The binder, an antibody Fv, covers a surface of short strands and loops on a retroviral-like aspartic protease family protein from Chloroflexota. The patch includes a loop rich in glycine and proline, several acidic side chains and a pair of leucines. Every structure and binding effect described here is a computational prediction, with nothing measured.

Target: MTISFEYDSGYPGPAFPVMEISLSNHKGEHLTAVTAYIDTGSDASTIPLAILGQIAARHLDHRWARAIEGTRYAVNTYLVTIHIGSEQLNGIQVIANEHTDEVIIGRDVLNQLHLTLDGLGLTTTISQLDS

Starting design: VH: QVQLQQSDAELVKPGASVKISCKASGYTFIRYPMHWVKQKPEQGLEWIGYIIPGSGKAKYNEKFKGKATLTADKSSSTAYMQLNSLTSEDSAVYFCKMQYPDYWGQGTTLTVSS VL: DIVMTQSQKFMSTSLGNRVSVTCKASQNIFKRLAWFQQKPGQSPKTLIYSASTRFSGVPDRFTGSGSGTDFTLTINNVQSEDLAEYFCQQNRKTPFTFGGGTKLEIK

Predicted complex (target, then binder):
Amino acid sequence: MTISFEYDSGYPGPAFPVMEISLSNHKGEHLTAVTAYIDTGSDASTIPLAILGQIAARHLDHRWARAIEGTRYAVNTYLVTIHIGSEQLNGIQVIANEHTDEVIIGRDVLNQLHLTLDGLGLTTTISQLDS
Amino acid sequence: QVQLQQSDAELVKPGASVKISCKASGYTFIRYPMHWVKQKPEQGLEWIGYIIPGSGKAKYNEKFKGKATLTADKSSSTAYMQLNSLTSEDSAVYFCKMQYPDYWGQGTTLTVSS
Amino acid sequence: DIVMTQSQKFMSTSLGNRVSVTCKASQNIFKRLAWFQQKPGQSPKTLIYSASTRFSGVPDRFTGSGSGTDFTLTINNVQSEDLAEYFCQQNRKTPFTFGGGTKLEIK
């Protein structure tokens, strides 16, 4: 079974590939539906601090992230569960985003999926394995 | 320069259909959805929907399903909106627009007169 | 559908004054809000996108602020050419709804 999502054609830029997901704390509590922006250029997923507070995500620690120019900087990380269709990805260590309101899904999640970005059709498709 | 050139004003009878065109230039037409917006005098703006020229797929505001049909011709870089079963409530100015970069057509006035 | 409300339908001001146009969303749209200006007989044009980012060529006297549900377009040092109607639009979720508009008159 495949799941498809239209790109965000309201985005203030070229239409942005998205997926609809739900976020919860590591115990599966406070499930919250969000639109996630797909960014293959990001090492780690980033969730707005307001949403992390809403789901009562557990703060883990500081870790280093790499800026585009190659310098490293410290970020706060939190523990979440990410729900995509009937699948869930437990124990995801995400970066708190204090500057934008967008949920960004990076390669820490994307490398666990079979996904297609159809730029002519503006459609994201996620292929689910038989379970 | 991005330019969205819409077809001329239309005067039509109730029950007829009309097809409004929006010719795009100055950018790669298939890369961006084309949106359509309705504006009635003394009323606000209403989003009708968009067409994705690359796939021919359209997204509609539920209020306009069955009323509007959105299409695109990639070879002429032209988007179209057909309005069916016209009534006086369809008399308005209709705009095509891009969401990004944000450009508007000049508008096409439709008058439905019995 | 997300309802966008501009409670001020008409505003009147003098040249050089500061005016604020408000827009309220019926649910959280984060910063997915644009402001448009429409002069009589013309197509709308974009002033602000992403709640606070000015579109290319828009004078500094236009500023946008807000997030979530409450948004403001502020026009500083109002000029005669600012005679127009101002609309907000959310682009968070289809249908991409507009506010009802605010007409600005210059005395």

H: and L: mark the binder's heavy and light chains, and unprefixed residues belong to the target. Numbering runs sequentially along each chain.

## Mutant 1

What do H:S55F, H:Y100N and L:Y49L do to the starting design?

Result: Predicted binding is weaker. H:Tyr100 lies against Pro12, Gly13 and Pro14, L:Tyr49 against Pro12, and H:Ser55 grazes Leu120 and Gly121. Flat rings stack well on proline, so removing both may cost packing, but the mutant has no reliable pose to show it.

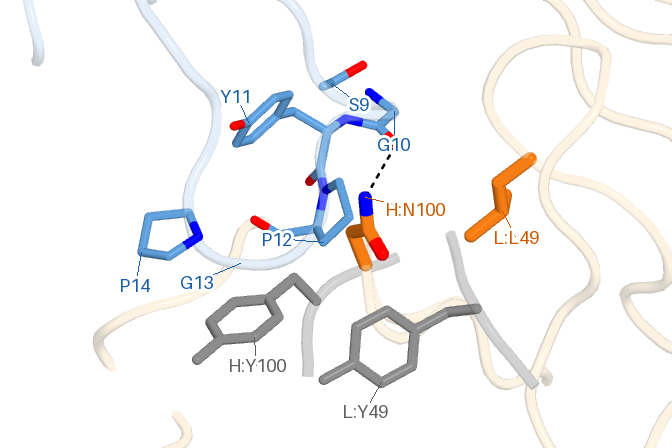
H:Y100N and L:Y49L beside target residues Ser9 to Pro14, with old side chains gray, new ones orange and the target blue. In every panel, a dashed line is a polar contact in that particular model; the text follows the consensus of the predictions, so the two can differ.

## Mutant 2

How does the design fare with H:Y32R, L:R32Y and L:N91E?

Result: It comes out far behind in the prediction. L:Arg32 forms a salt bridge with Asp8 and hydrogen bonds to Tyr37 and the Gly10 backbone. L:Asn91 rests on Gly10, and H:Tyr32 brushes Pea14's ring. The new placement is uncertain, though losing a positive charge and adding a negative one near Asp8 is a plausible cost.

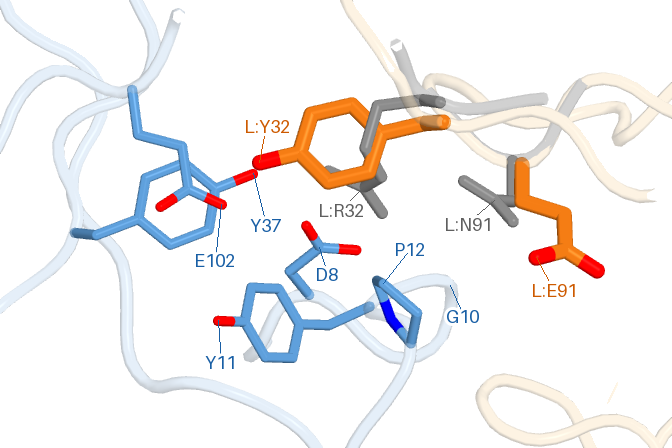
L:R32Y and L:N91E, overlaid on the earlier pose, near Asp8, Gly10 and Tyr37.

## Mutant 3

What happens with H:K59H and L:N91A?

Result: The mutant is predicted to bind more weakly, and its position on the target is unresolved. H:Lys59 just reaches Glu6, and histidine is shorter and mostly neutral. Alanine removes the amide of L:Asn91 beside Gly10. Either loss could matter.

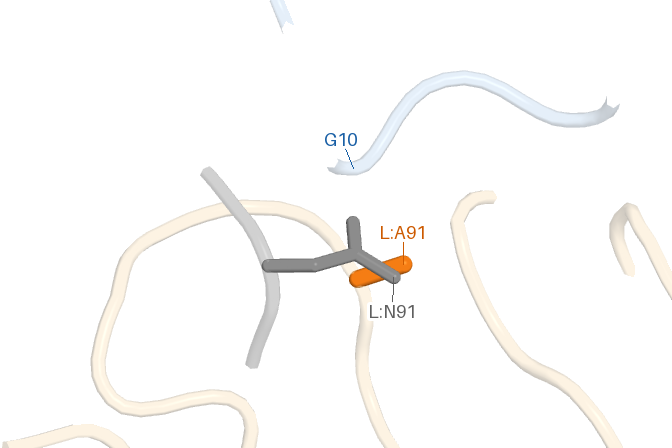
L:N91A beside Gly10.

## Mutant 4

What if two light-chain rings are replaced, through L:F30R and L:F96N?

Result: Predicted binding is much weaker. L:Phe30 sits against Asp101 and L:Phe96 against Gly10. Arginine might seem a natural partner for aspartate, but no dependable pose emerges to support that pairing. The two rings may supply packing that polar side chains cannot.

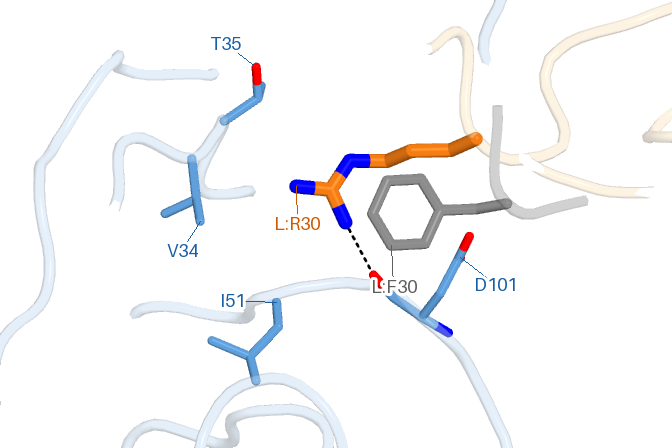
L:F30R near Val34, Thr35 and Asp101.

## Mutant 5

How do H:P33S, H:H35D and L:R92K affect the design?

Result: It falls behind in the prediction, with no clear binding arrangement. H:Pro33 leans on Leu122, H:His35 skims Ser9, and L:Arg92 has no lasting contact. Serine offers the leucine less nonpolar surface, and aspartate adds negative charge facing an acidic patch, so either may be unfavorable.

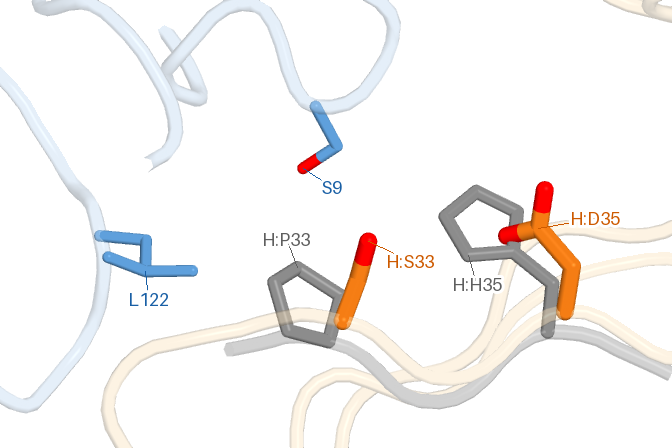
H:P33S and H:H35D near Ser9 and Leu122.

## Mutant 6

What follows from H:Y50K and H:S55L in CDR-H2?

Result: Binding is predicted to be weaker. H:Tyr50 hydrogen-bonds to Glu6 and lies against Ser9, while H:Ser55 is at the edge of Leu120. Lysine could complement Glu6 but lacks tyrosine's rigid packing face. The model cannot place this mutant reliably, so that explanation is tentative.

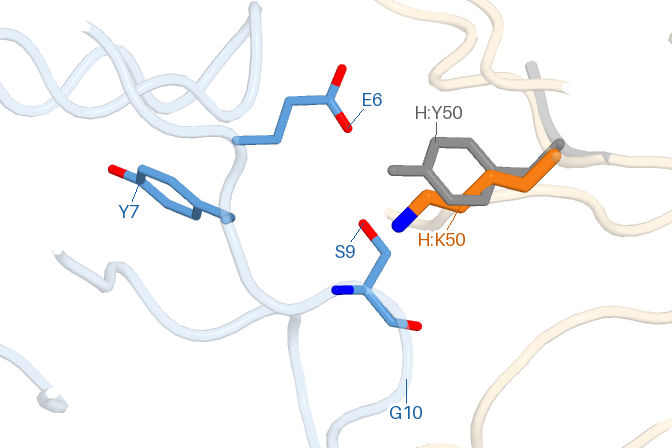
H:Y50K, overlaid on the earlier pose, near Glu6 and Ser9.

## Mutant 7

What is the effect of H:I52A, L:F30L and L:F96I?

Result: The design is predicted to bind more weakly. The original side chains touch Leu122, Asp101 and Gly10, respectively. Each replacement is nonpolar but smaller, which suggests that size and shape matter, although the new contacts remain undetermined.

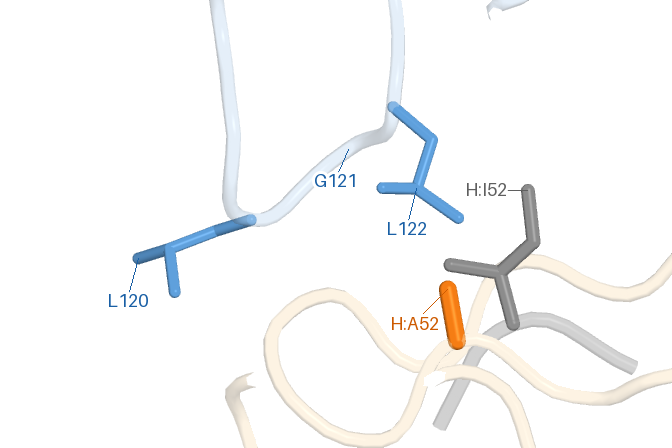
H:I52A beside Leu120, Gly121 and Leu122.

## Mutant 8

Where do H:G54K, H:Y100R and L:F30L leave the design?

Result: It lands far behind in the prediction, without a trustworthy pose. H:Gly54 lies just within reach of Leu120, H:Tyr100 covers Pro12 to Pro14, and L:Phe30 meets Asp101. The first two substitutions bring long, charged side chains to uncharged surfaces, which may suit them poorly.

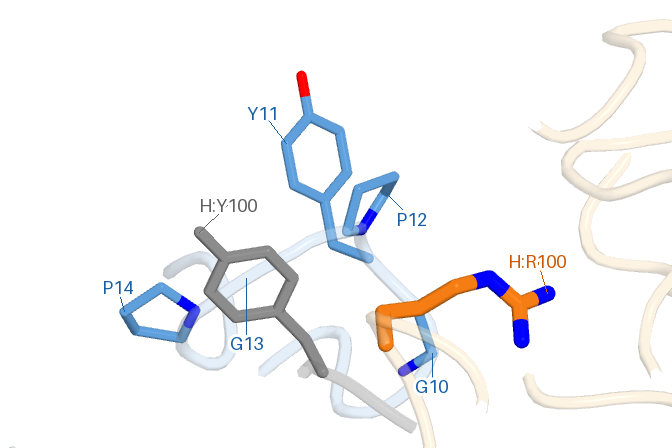
H:Y100R beside the loop from Gly10 to Pro14.

## Mutant 9

What comes of pairing H:P33I with L:T53N?

Result: Predicted binding is stronger, and this becomes the best design so far, carrying both substitutions forward. H:Ile33 keeps proline's contact with Leu122, and L:Asn53 grazes Asp101 where threonine had no steady partner.

The pose also shifts. H:Tyr50 moves from Ser9 to Leu122, L:Phe30 moves from Asp101 to Glu20, H:Tyr32 gains Gly13, and H:Tyr100 loses Pro14. The benefit may lie in this reseating, and neither substitution can be credited alone.

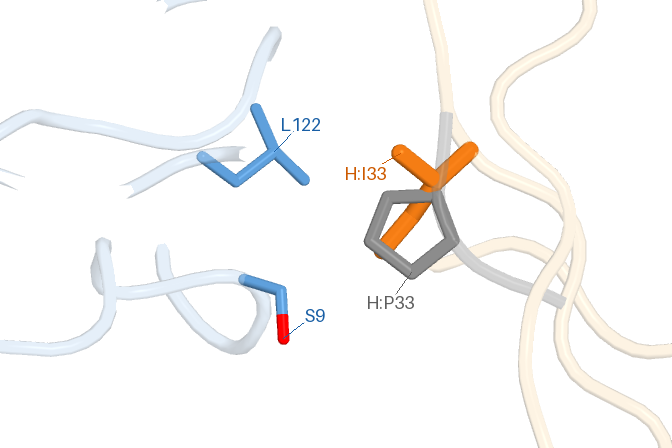
H:P33I near Ser9 and Leu122.

## Mutant 10

How does this design respond to H:Q99S and L:K31N?

Result: It is predicted to bind much more weakly. H:Gln99 packs against Gly10 and hydrogen-bonds to its backbone, whereas serine only rests on Ser9. L:Lys31 has a salt bridge with Asp101, whereas asparagine merely brushes Thr35 and Tyr37. L:Arg32 gains a salt bridge with Asp8, apparently too little to offset these losses.

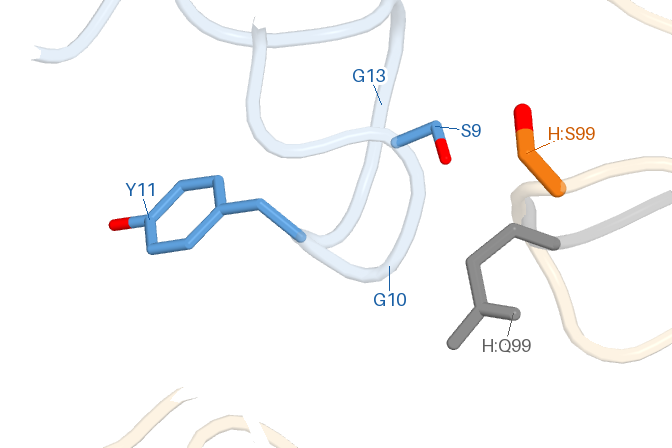
H:Q99S near Ser9, Gly10, Tyr11 and Gly13.

## Mutant 11

What do H:R31H, H:S55Q and L:R92H bring?

Result: The mutant trails the best design so far by a wide margin in the prediction. In that design, L:Arg92 forms a salt bridge with Glu20, H:Ser55 fits against Leu120, and H:Arg31 skims Pro14. Histidine probably cannot maintain the bridge, and glutamine may crowd Leu120, but no settled pose is available to check.

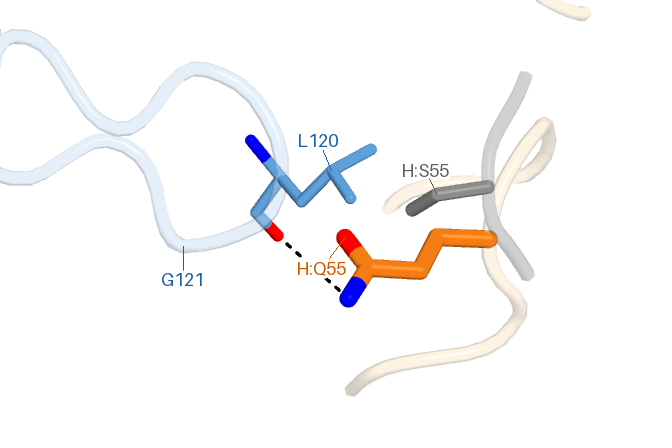
H:S55Q beside Leu120 and Gly121.

## Mutant 12

What happens when H:Y32S, H:Y50A and L:N91E are combined?

Result: Predicted binding is far weaker, and the placement is unreliable. The substitutions remove the H:Tyr32 ring from Gly13 and Pro14, and the H:Tyr50 ring from Leu122. L:Asn91 hydrogen-bonds to Asp8, which glutamate would be expected to repel. Both mutants containing L:N91E fare badly, though each has other changes.

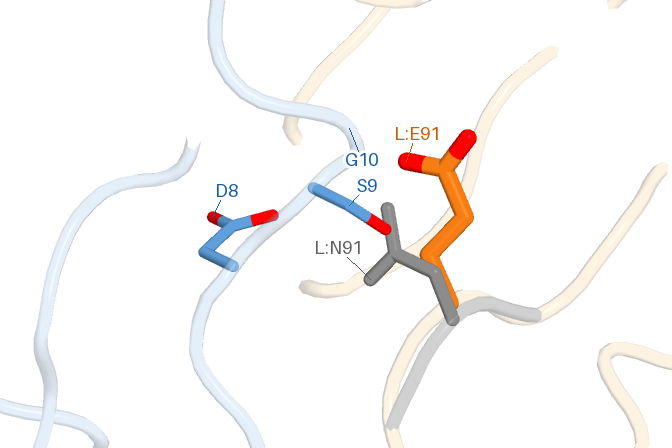
L:N91E, overlaid on the earlier pose, near Asp8, Ser9 and Gly10.

## Mutant 13

How do H:I52Y, H:Q99S and H:Y100S work together?

Result: The mutant is predicted to bind more tightly, and all three substitutions are kept. H:Tyr100 only packed on Pro12 and Gly13. H:Ser100 still touches Pro12, hydrogen-bonds to the backbone of Ser9, Gly10 and Tyr11, and makes a backbone-to-backbone bond with Gly13. A small hydroxyl side chain may let the loops approach more closely.

H:Ser99 bonds to the Ser9 backbone in place of glutamine's bond to Gly10. H:Tyr52 retains the Leu122 contact, while H:Ser55 and H:Lys59 gain bonds to the backbone of Leu120 and Gly121, respectively. H:Q99S also appeared in mutant 10, so its effect may depend on its companions, or be outweighed by them.

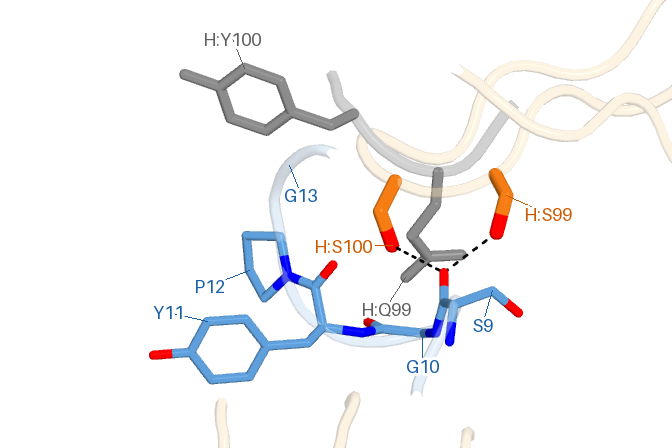
H:Y100S and H:Q99S against the loop from Ser9 to Gly13.

## Mutant 14

What do H:R31T and L:T94L do to the best design so far?

Result: The pair comes out behind in the prediction and is not kept. H:Thr31 packs against Pro14 and L:Leu94 against Glu6, where the old side chains made only glancing contact. H:Tyr50 gains a hydrogen bond to Glu6, and L:Arg32 gains a salt bridge with Asp8 but loses its bond to the Glu6 backbone. These mostly added contacts do not readily explain the decline.

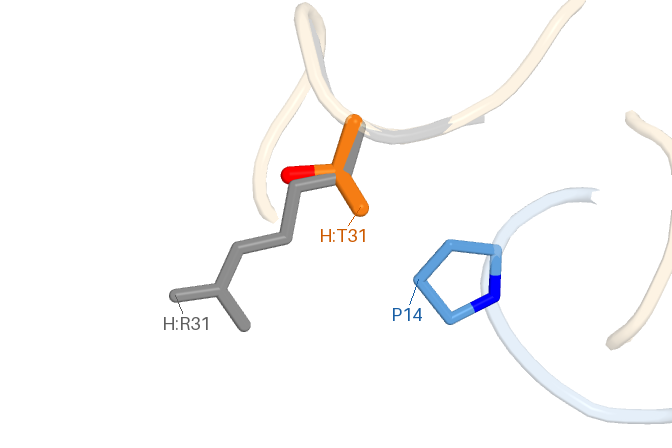
H:R31T beside Pro14.

## Mutant 15

What about H:R31T and L:T94L together with L:P95S?

Result: Predicted binding is stronger than for mutant 13, and all three substitutions are kept. H:Thr31 again packs against Pro14, while L:Leu94 only grazes Glu6. H:Tyr50 gains packing and a hydrogen bond with Glu6, H:Lys59 bonds to Thr123, and H:Ser99 loses its bond to Ser9.

L:P95S is the sole difference from mutant 14, so it accounts for the reversal in this background. Neither proline nor serine makes steady target contact here. Replacing proline may let CDR-L3 settle differently, an indirect effect.

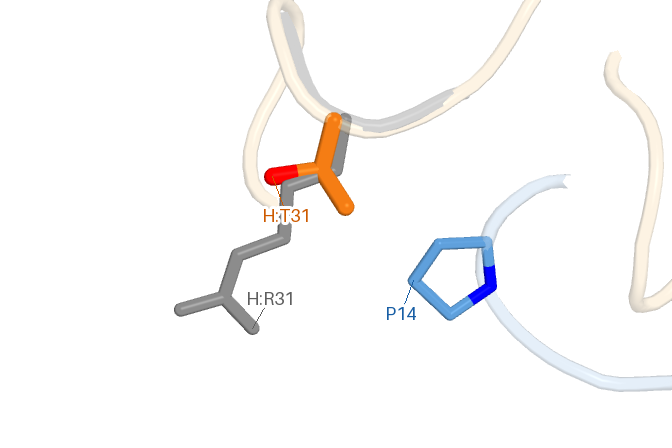
H:R31T next to Pro14.

## The final design

Mutant 15 is the best overall, with a confidently modelled interface and much stronger predicted binding than the start. It carries H:R31T, H:P33I, H:I52Y, H:Q99S, H:Y100S, L:T53N, L:T94L and L:P95S.

Final design: VH: QVQLQQSDAELVKPGASVKISCKASGYTFITYIMHWVKQKPEQGLEWIGYIYPGSGKAKYNEKFKGKATLTADKSSSTAYMQLNSLTSEDSAVYFCKMSSPDYWGQGTTLTVSS VL: DIVMTQSQKFMSTSLGNRVSVTCKASQNIFKRLAWFQQKPGQSPKTLIYSASNRFSGVPDRFTGSGSGTDFTLTINNVQSEDLAEYFCQQNRKLSFTFGGGTKLEIK

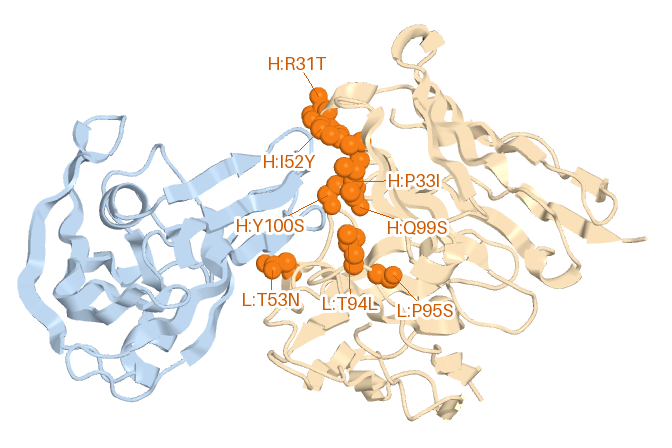
The final complex, with the target pale blue, the binder pale orange and the changed side chains as orange spheres.

## What does this target want from a binder?

The predictions favor a small hydrogen-bonding residue, H:Ser100, against the backbone of the Ser9 to Gly13 loop. Around it, L:Tyr49 covers Pro12, H:Tyr32 and H:Thr31 cover Pro14, and H:Ile33 meets Ser9. Leu122 takes the aromatic rings of H:Tyr50 and H:Tyr52, while Leu120 takes the small H:Ser55. On the light chain, L:Phe30 spans Glu20 and Ala33 to Thr35, and L:Phe96 packs on Glu6.

They also favor positive or hydrogen-bonding partners for the acidic residues: H:Lys59 and H:Tyr50 for Glu6, L:Asn91 for Asp8, L:Arg92 for Glu20 and L:Lys31 for Asp101. L:Arg32 lies against Asp8 and bonds to the backbone of Glu6 and Tyr7. Behind the interface, serine is favored over proline at L:95 in the final background.

The predictions argue against acidic side chains near Asp8, removing the basic partners, enlarging H:Ser55, and replacing the rings at H:32, H:50, L:30, L:49 or L:96. These warnings come from combined substitutions, so each is an inference about the individual position.